# Designing a minibinder against a viral A-type inclusion protein

Our target is the viral A-type inclusion protein from Cyclobacteriaceae, or possibly one domain of it.

Target sequence: MKSLIYTFILSASLILASCGPNLSKQNKELRDQVIAVHDEVMPKMGQLKALEKEAQQKAEELLLQDSTQTEQVQALQGLAVELDQAYEGMFVWMRQYETEDGERTPEEVKVYLEDQMVKVTQVNEQIKGALSKADSLLKNQ

Starting minibinder: SEKELEKLVEQIYKRLFRIGDLLKKIAKKNPDLVEIAEEILEKVFELGKEVIKEFSIEKHKEAIEILDKIEEILKEYLKNN

Co-folded model of the target and the binder:
Amino acid sequence: MKSLIYTFILSASLILASCGPNLSKQNKELRDQVIAVHDEVMPKMGQLKALEKEAQQKAEELLLQDSTQTEQVQALQGLAVELDQAYEGMFVWMRQYETEDGERTPEEVKVYLEDQMVKVTQVNEQIKGALSKADSLLKNQ
Amino acid sequence: SEKELEKLVEQIYKRLFRIGDLLKKIAKKNPDLVEIAEEILEKVFELGKEVIKEFSIEKHKEAIEILDKIEEILKEYLKNN
């Protein structure tokens, strides 16, 4: 009885150890990559809000000038919405992101971080896309 | 400067992450506090969100002081409970 229990405990420990250094290093590297995607665009967060205000102001100015410029007004209003959604999207992602592994096994951590990489990449691309659209619509006027 | 502001933004979001982790731990240990912890989490993230959109080094530093006090309170709660 006791030796069978010790054999099971030792076998389970060996299974966990085989996931150790290599998977632990992979998970640390993946976590660093997730944060790097986030950090790349964080300095631009204030710019998103500044450009949203600019788009809204230009849309309002165009409406006052000529109510027949509806396509241009709608493009600027759409841009303002996209800039706001990109800003909010980052904070939605940050609020749910867990920086510690918690009670997850190393395999569960890998699955979690792979999912989080997809999510943070989507937010990063949304931010870059909104900024690129702002550059096209605001700087060419 | 713009580089100083970027460093302050980093200090803010790192505090948001740590506070979020503390609140999640509190909620896991105390099911009765789940709704309160979520409300605090929402308000803390709203503070960070409202400050980061401003171009004010002073406002960022004030937010960091507030976040540090909140983090200290939450750490003390977990330590004693």
């Amino acid at each position: 009885m006791k030796s069978l229990i010790y054999t099971f405990i030792l076998s389970a420990s060996l299974i966990l150890a085989s996931c150790g250094p290599n998977l632990s290093k992979q998970n640390k590297e993946l976590r660093d990559q997730v944060i790097a995607v986030h950090d790349e665009v964080m300095p631009k967060m204030g710019q998103l809000k500044a450009l949203e205000k600019e788009a809204q102001q230009k849309a309002e100015e165009l409406l006052l000038q000529d109510s027949t410029q509806t396509e241009q007004v709608q493009a600027l209003q759409g841009l303002a919405v996209e800039l706001d959604q990109a800003y909010e999207g980052m904070f939605v992602w940050m609020r749910q992101y867990e920086t510690e592994d918690g009670e997850r096994t190393p395999e569960e951590v890998k699955v979690y971080l792979e999912d989080q990489m997809v999510k943070v990449t989507q937010v990063n691309e949304q931010i870059k896309g909104a900024l690129s659209k702002a550059d096209s619509l605001l700087k060419n006027q | 400067s713009e580089k100083e502001l970027e460093k302050l933004v980093e200090q803010i979001y790192k505090r948001l992450f740590r506070i979020g982790d503390l609140l999640k731990k509190i909620a896991k240990k105390n099911p009765d506090l789940v709704e309160i912890a979520e409300e605090i989490l929402e308000k803390v993230f709203e503070l960070g969100k409202e400050v980061i959109k401003e171009f004010s080094i002073e406002k960022h530093k004030e937010a960091i002081e507030i976040l540090d006090k909140i983090e200290e309170i939450l750490k003390e709660y977990l330590k004693n409970n």

All the structures and binding outcomes that follow are computed predictions, not measurements.

## L41Q/F55Q

Where L41Q/F55Q is made, this binder's predicted affinity is essentially preserved. Binder Leu41, on helix 2, rests against target Arg95; glutamine stays there and adds a hydrogen bond to its backbone. In the binder's loop, Gln55 meets target Gly46 as Phe55 did. Meanwhile, binder Lys24 and Glu38 lose their links to Arg95, so gains and losses may cancel. The starting design remains our template, the best design so far, from which we make the next variant.

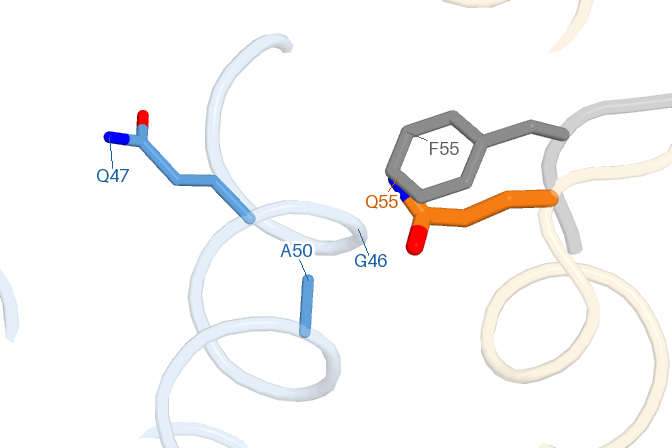
F55Q near target Gly46, Gln47 and Ala50, with the old side chain gray, the new one orange and target residues blue. Here and below, any dashes link polar atoms that lie close in one sampled model; a bond that most other predictions lack is treated as absent in the text.

## I52T

Taken on its own, I52T appears to disfavor binding strongly in the prediction. Binder Ile52, on helix 2, leans on the ring of target Phe91. With threonine, the binder cannot be placed reliably, so we have no new contacts to read. A smaller, more polar side chain is plausibly a poor partner for that ring. We keep isoleucine.

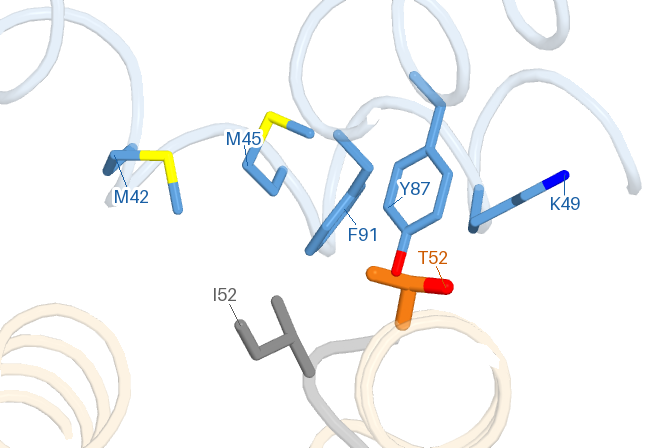
I52T laid onto the template's pose, among target Met42, Met45, Lys49, Tyr87 and Phe91.

## V9A

Should V9A be made, recognition of the target is expected to deteriorate sharply. Binder Val9, on helix 1, only grazes target Met42, and alanine makes no lasting contact. Binder Tyr13 also loses its hydrogen bond to target Asp39 while gaining contact with Phe91, and binder Phe55 leaves target Gly46. Valine's bulk may help seat the surrounding interface, and it stays.

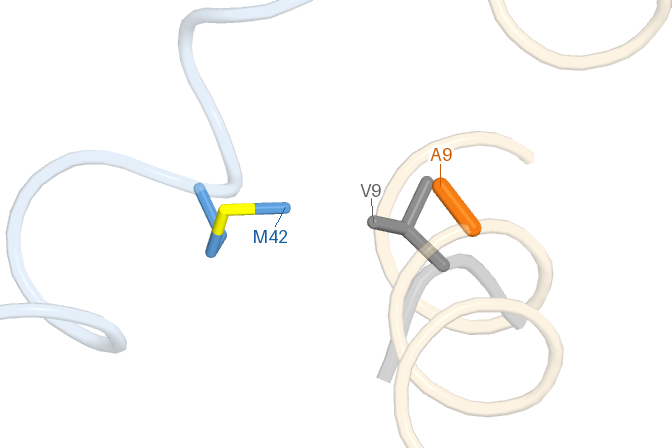
V9A beside target Met42.

## R15K/L41E

The thing to know about R15K/L41E is that it greatly weakens the modelled interaction. Binder position 15, on helix 1, has no regular target partner either way. Glu41 forms a salt bridge with target Arg95, which sounds attractive, but binder Glu38 loses its own bridge to that arginine, and binder Lys24 loses a hydrogen bond to the backbone of target Tyr97. The two glutamates may compete, although we cannot separate the substitutions. Neither is kept.

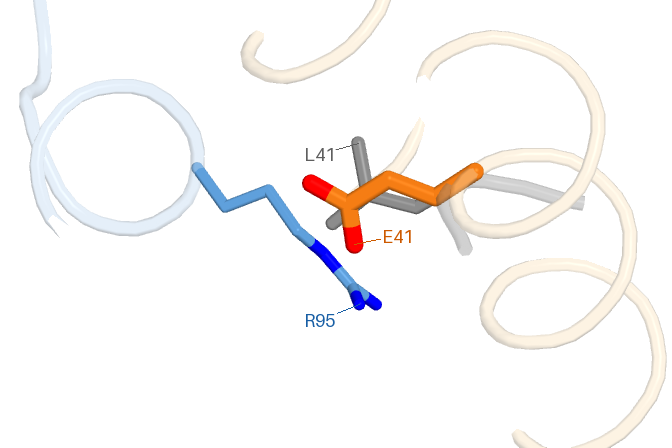
L41E beside target Arg95.

## K49H

What K49H does to predicted binding is weaken it severely. Binder Lys49, on helix 2, lies against target Tyr87 and Phe91, forms a salt bridge with Glu88, and hydrogen-bonds to Tyr87 through its own backbone. The variant yields no trustworthy bound structure. Histidine, shorter and mostly uncharged, probably cannot combine lysine's reach and charge, so the template stands.

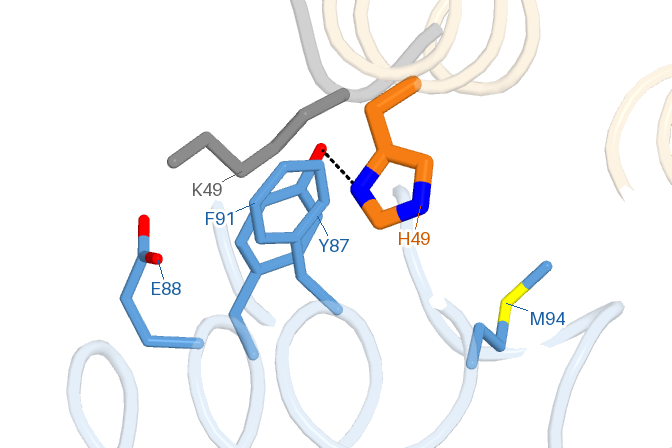
K49H with target Tyr87, Glu88, Phe91 and Met94.

## G20K

With G20K, affinity for the target is predicted to increase. Binder Gly20, on helix 1, has no side chain to offer. Lysine reaches across, lies along target Arg95 and donates a hydrogen bond to the backbone of Tyr97. Binder Lys24 trades its backbone bonds there for a salt bridge with target Glu98, and binder Ile52 gains target Met45. A target helix ends near Arg95, and the exposed carbonyls at such an end likely suit a positive charge. This variant becomes the template.

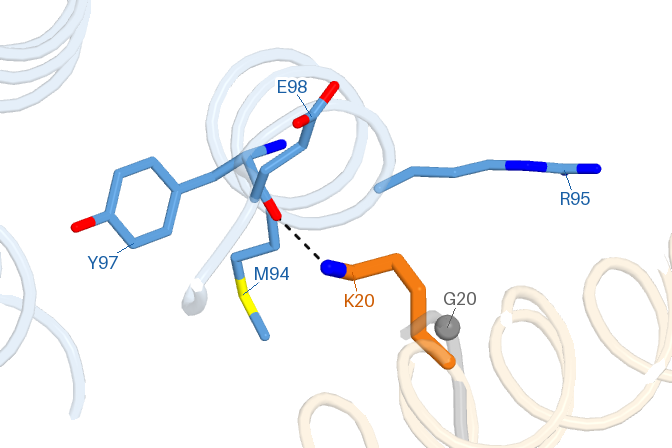
G20K with target Met94, Arg95, Tyr97 and Glu98.

## L41S/F55Q

Where L41S/F55Q is made, computed affinity holds about level. Binder Ser41 replaces leucine's packing against target Arg95 with a hydrogen bond. Binder Gln55 retains target Gly46 but gives up phenylalanine's contact with Ala50. Again these positions tolerate a polar pair, which suggests that neither hydrophobic side chain is essential. We stay with the G20K template.

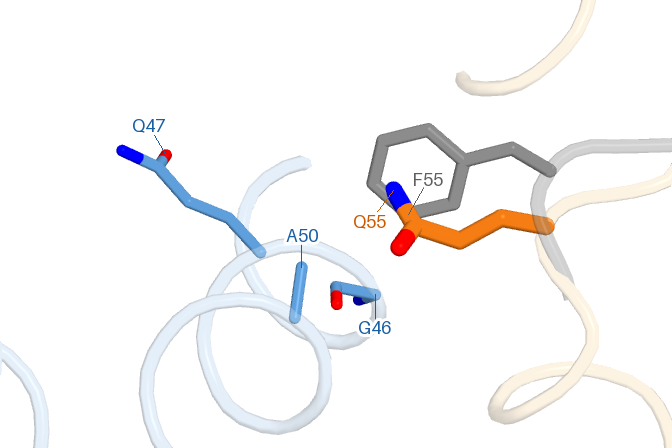
F55Q facing target Gly46, Gln47 and Ala50.

## E42D

Taken on its own, E42D appears binding-neutral in the prediction. On helix 2, binder Glu42 only brushes target Arg95, whereas the shorter aspartate forms a salt bridge with it. However, the bridge from binder Lys24 to target Glu98 disappears. We may simply be exchanging one exposed ion pair for another, and the substitution is left behind.

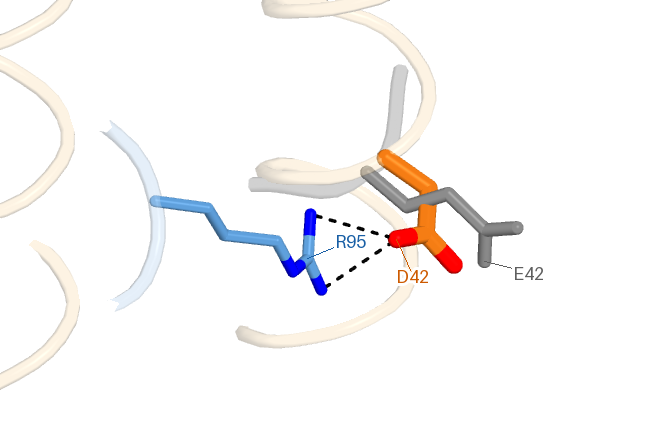
E42D next to target Arg95.

## E6L/K20D

Should E6L/K20D be made, modelled recognition will deteriorate badly. On helix 1, binder Leu6 touches target Pro43 just as glutamate did. Binder Asp20 hardly reaches target Met94, Arg95 and Tyr97, and lysine's hydrogen bond is gone. A carboxylate cannot donate that bond and should be repelled by carbonyl oxygens. That makes K20D a likely contributor, though E6L may share the cost. We keep neither.

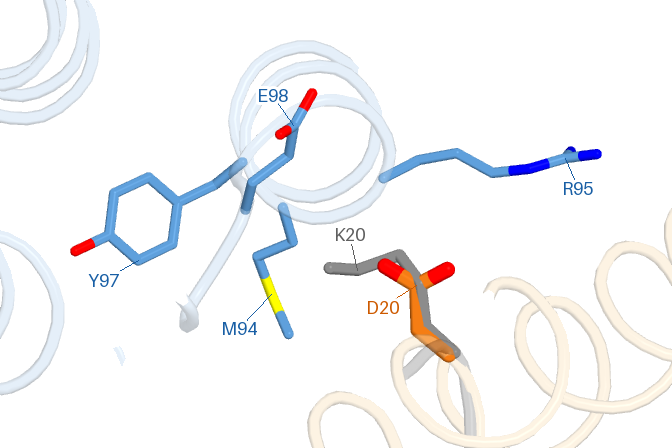
K20D near target Met94, Arg95, Tyr97 and Glu98.

## F17M/K49Y

The thing to know about F17M/K49Y is that it is predicted to weaken the interaction considerably. Binder Phe17, on helix 1, spans target Ile35, His38, Met94, Tyr97 and Thr99; methionine retains only Met94 and Tyr97. Binder Tyr49 preserves the packing against target Tyr87 and Phe91, but offers Glu88 a hydrogen bond in place of a salt bridge. Either the lost coverage or the lost charge could matter. The template is unchanged.

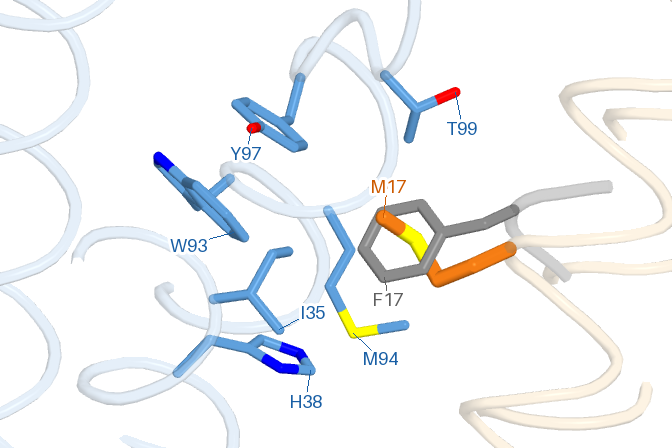
F17M among target Ile35, His38, Trp93, Met94, Tyr97 and Thr99.

## K24I

What K24I does to computed binding is weaken it. Binder Lys24, on helix 1, pairs with target Glu98, while isoleucine finds no steady partner. The bridge from binder Lys28 to target Glu103 goes too, as does the contact of binder Ile52 with target Met45. Remember that E42D loses the Glu98 bridge at no net cost, so overall positive charge near this acidic loop may matter more than that one pair. Lysine stays.

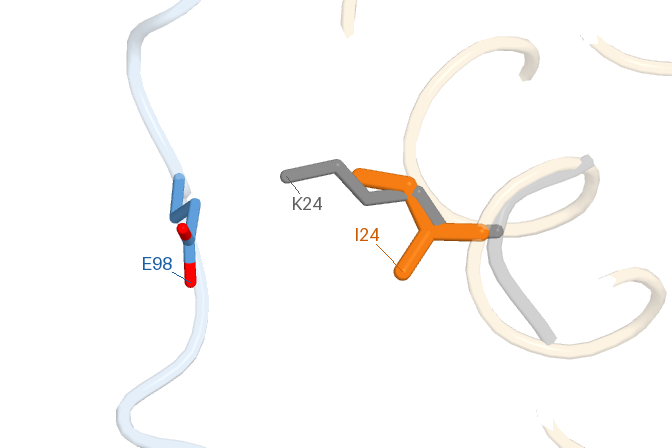
K24I opposite target Glu98.

## K53M

In the event of K53M, predicted affinity will probably stay put. Binder Lys53, on helix 2, sits against the target's own Lys49, bringing two positive charges together. Methionine keeps the contact and removes the repulsion, while binder Lys24 loses its bridge to target Glu98. Perhaps water already screens those like charges well. We do not adopt the substitution.

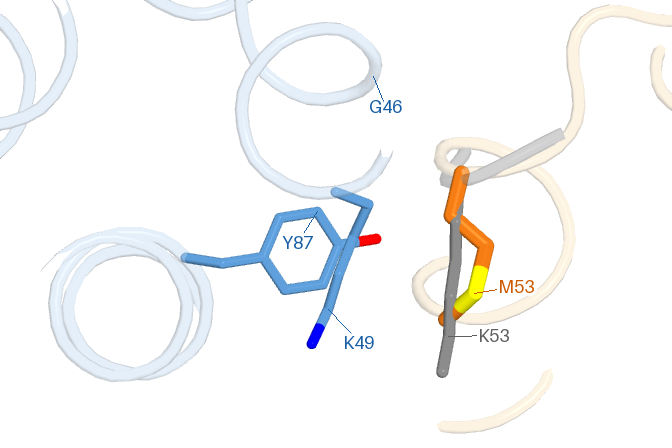
K53M with target Gly46, Lys49 and Tyr87.

## K49W

Where K49W is made, the binder's expected affinity falls steeply. Tryptophan still lies against target Tyr87 and Phe91 and keeps the backbone hydrogen bond, but cannot form the salt bridge to Glu88. Binder Phe17 also slips off target His38. Every variant with a ring at binder position 49 fares poorly, which suggests that this site prefers a flexible, positive side chain. We retain lysine.

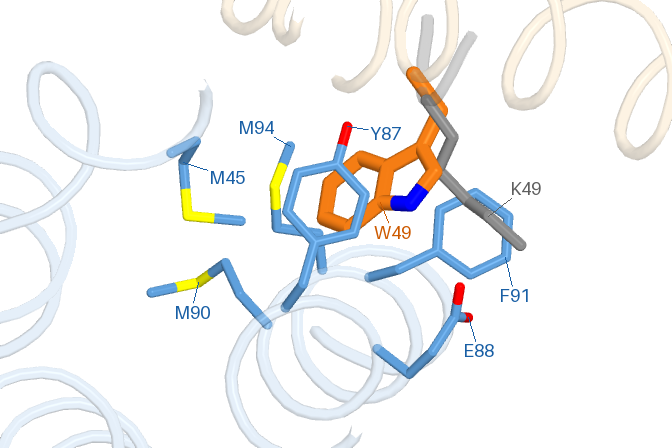
K49W among target Met45, Tyr87, Glu88, Met90, Phe91 and Met94.

## D21N

Taken on its own, D21N appears neutral for modelled binding. Binder Asp21, on helix 1, hydrogen-bonds to target Thr99 but lies near the like-charged Glu100. Asparagine keeps the bond and settles against Glu100 without repulsion. Elsewhere, binder Phe17 and Ile52 lose target His38 and Met45 respectively, which may offset any relief. The template keeps aspartate.

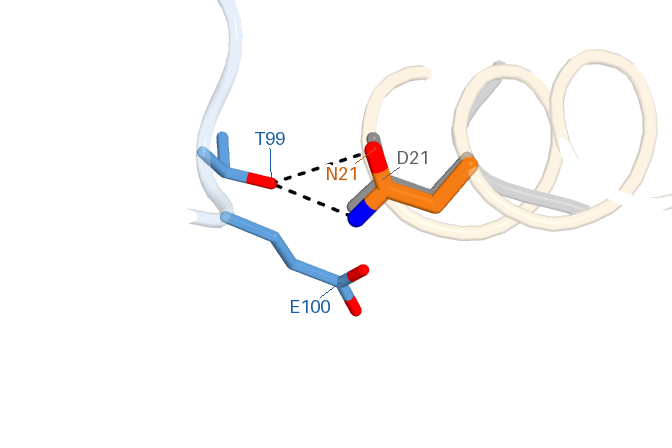
D21N beside target Thr99 and Glu100.

## E10M/L41S

Should E10M/L41S be made, recognition is predicted to improve greatly. Binder Glu10, on helix 1, has no stable target contact, whereas methionine covers target Asp39, Met42 and Pro43. Binder Ser41 lets go of target Arg95, as does the salt bridge from binder Glu38, while binder Lys20 adds hydrogen bonds to the target backbone at Met94 and Arg95.

Methionine plausibly buries a nonpolar patch while removing a negative charge near Asp39. L41S makes little difference when paired with F55Q, which hints at E10M, but no variant isolates either. Both enter the template.

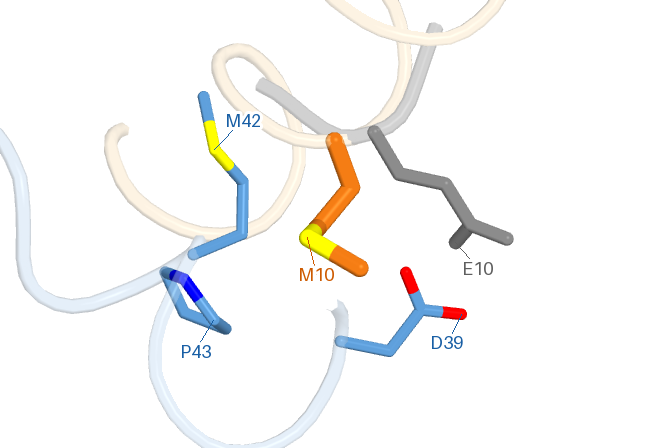
E10M with target Asp39, Met42 and Pro43.

## Y13H/L16M

The thing to know about Y13H/L16M is that it leaves the computed interaction much weaker. On helix 1, binder Tyr13 contacts target His38, Asp39, Met42 and Met94, with a hydrogen bond to Asp39. The smaller histidine keeps the methionines and gains Phe91, but loses His38 and Asp39. Binder Met16 meets Phe91 more fully than leucine did, while binder Lys20 loses its newly gained backbone bonds. Tyrosine's reach may be what is missing, though the substitutions are confounded. We discard both.

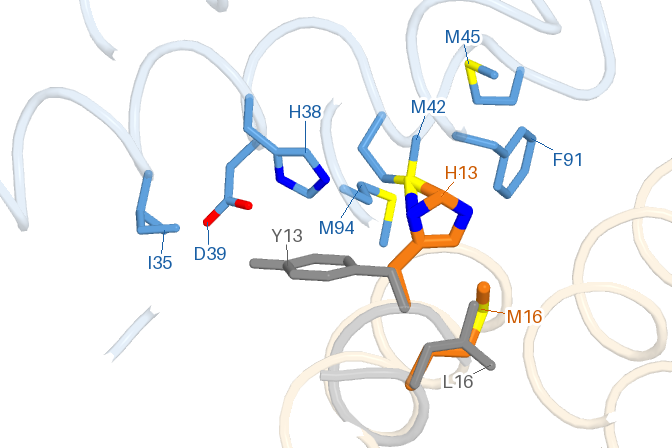
Y13H/L16M among target Ile35, His38, Asp39, Met42, Met45, Phe91 and Met94.

## E6V

What E6V does to predicted binding is weaken it. Valine touches target Pro43 as binder Glu6 does, and binder Glu38 even regains its salt bridge with target Arg95. The contacts do not explain this result. Glutamate stays.

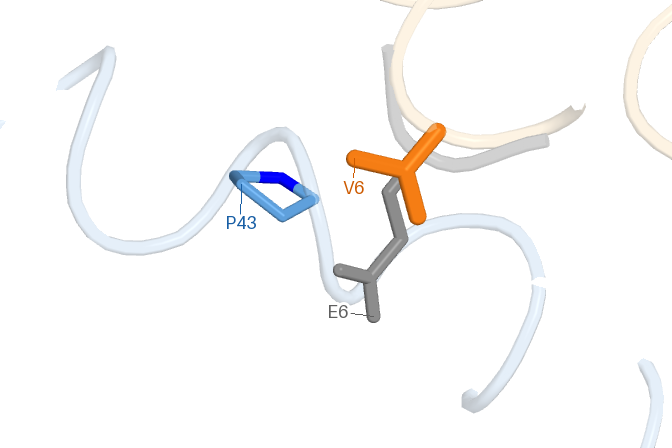
E6V next to target Pro43.

## F45R

With F45R, affinity is expected to decrease drastically. Binder Phe45, on helix 2, covers target Met94 and Arg95, and the arginine variant finds no dependable binding position. It presumably sacrifices nonpolar packing while putting a positive charge beside Arg95. We keep phenylalanine.

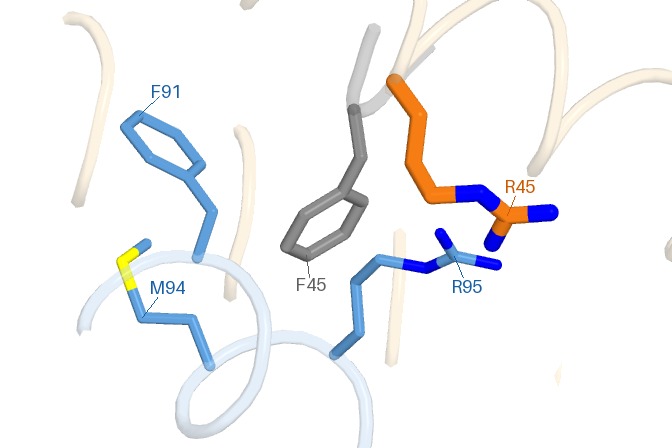
F45R laid onto the template's pose, near target Phe91, Met94 and Arg95.

## The resulting design: E10M/G20K/L41S

Our best design carries E10M/G20K/L41S. It is predicted to bind far better than the starting design, and its interface is modelled with confidence.

Final sequence: SEKELEKLVMQIYKRLFRIKDLLKKIAKKNPDLVEIAEEISEKVFELGKEVIKEFSIEKHKEAIEILDKIEEILKEYLKNN

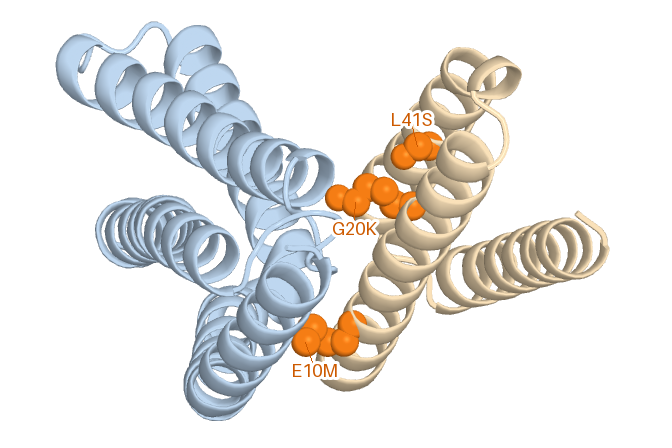
The whole final complex, with the target pale blue, the binder pale orange and the side chains changed by E10M/G20K/L41S as orange spheres.

So what does this target want? On binder helix 1, the predictions favor nonpolar Val9 and Met10 around target Met42, with aromatic Tyr13 and Phe17 covering the surface from target His38 and Asp39 across to Met94 and Tyr97. They favor a long, positive hydrogen-bond donor at binder position 20, facing the target's backbone, and lysine at position 24, near its acidic loop.

On binder helix 2, they favor Phe45 against target Met94 and Arg95, Ile52 against target Phe91, and Lys49 reaching across target Tyr87 and Phe91 to Glu88. Binder positions 21, 42 and 53 tolerate the substitutions tried, and 41 and 55 accept uncharged polar residues.

The predictions argue against shrinking the binder's packing residues, putting a charge like arginine's at position 45 or a ring at 49, and replacing Glu6 or Lys24 with a branched hydrophobic residue. Acids at binder positions 20 and 41 also look risky, although that evidence, like the evidence for positions 10, 13 and 17, comes only from paired substitutions.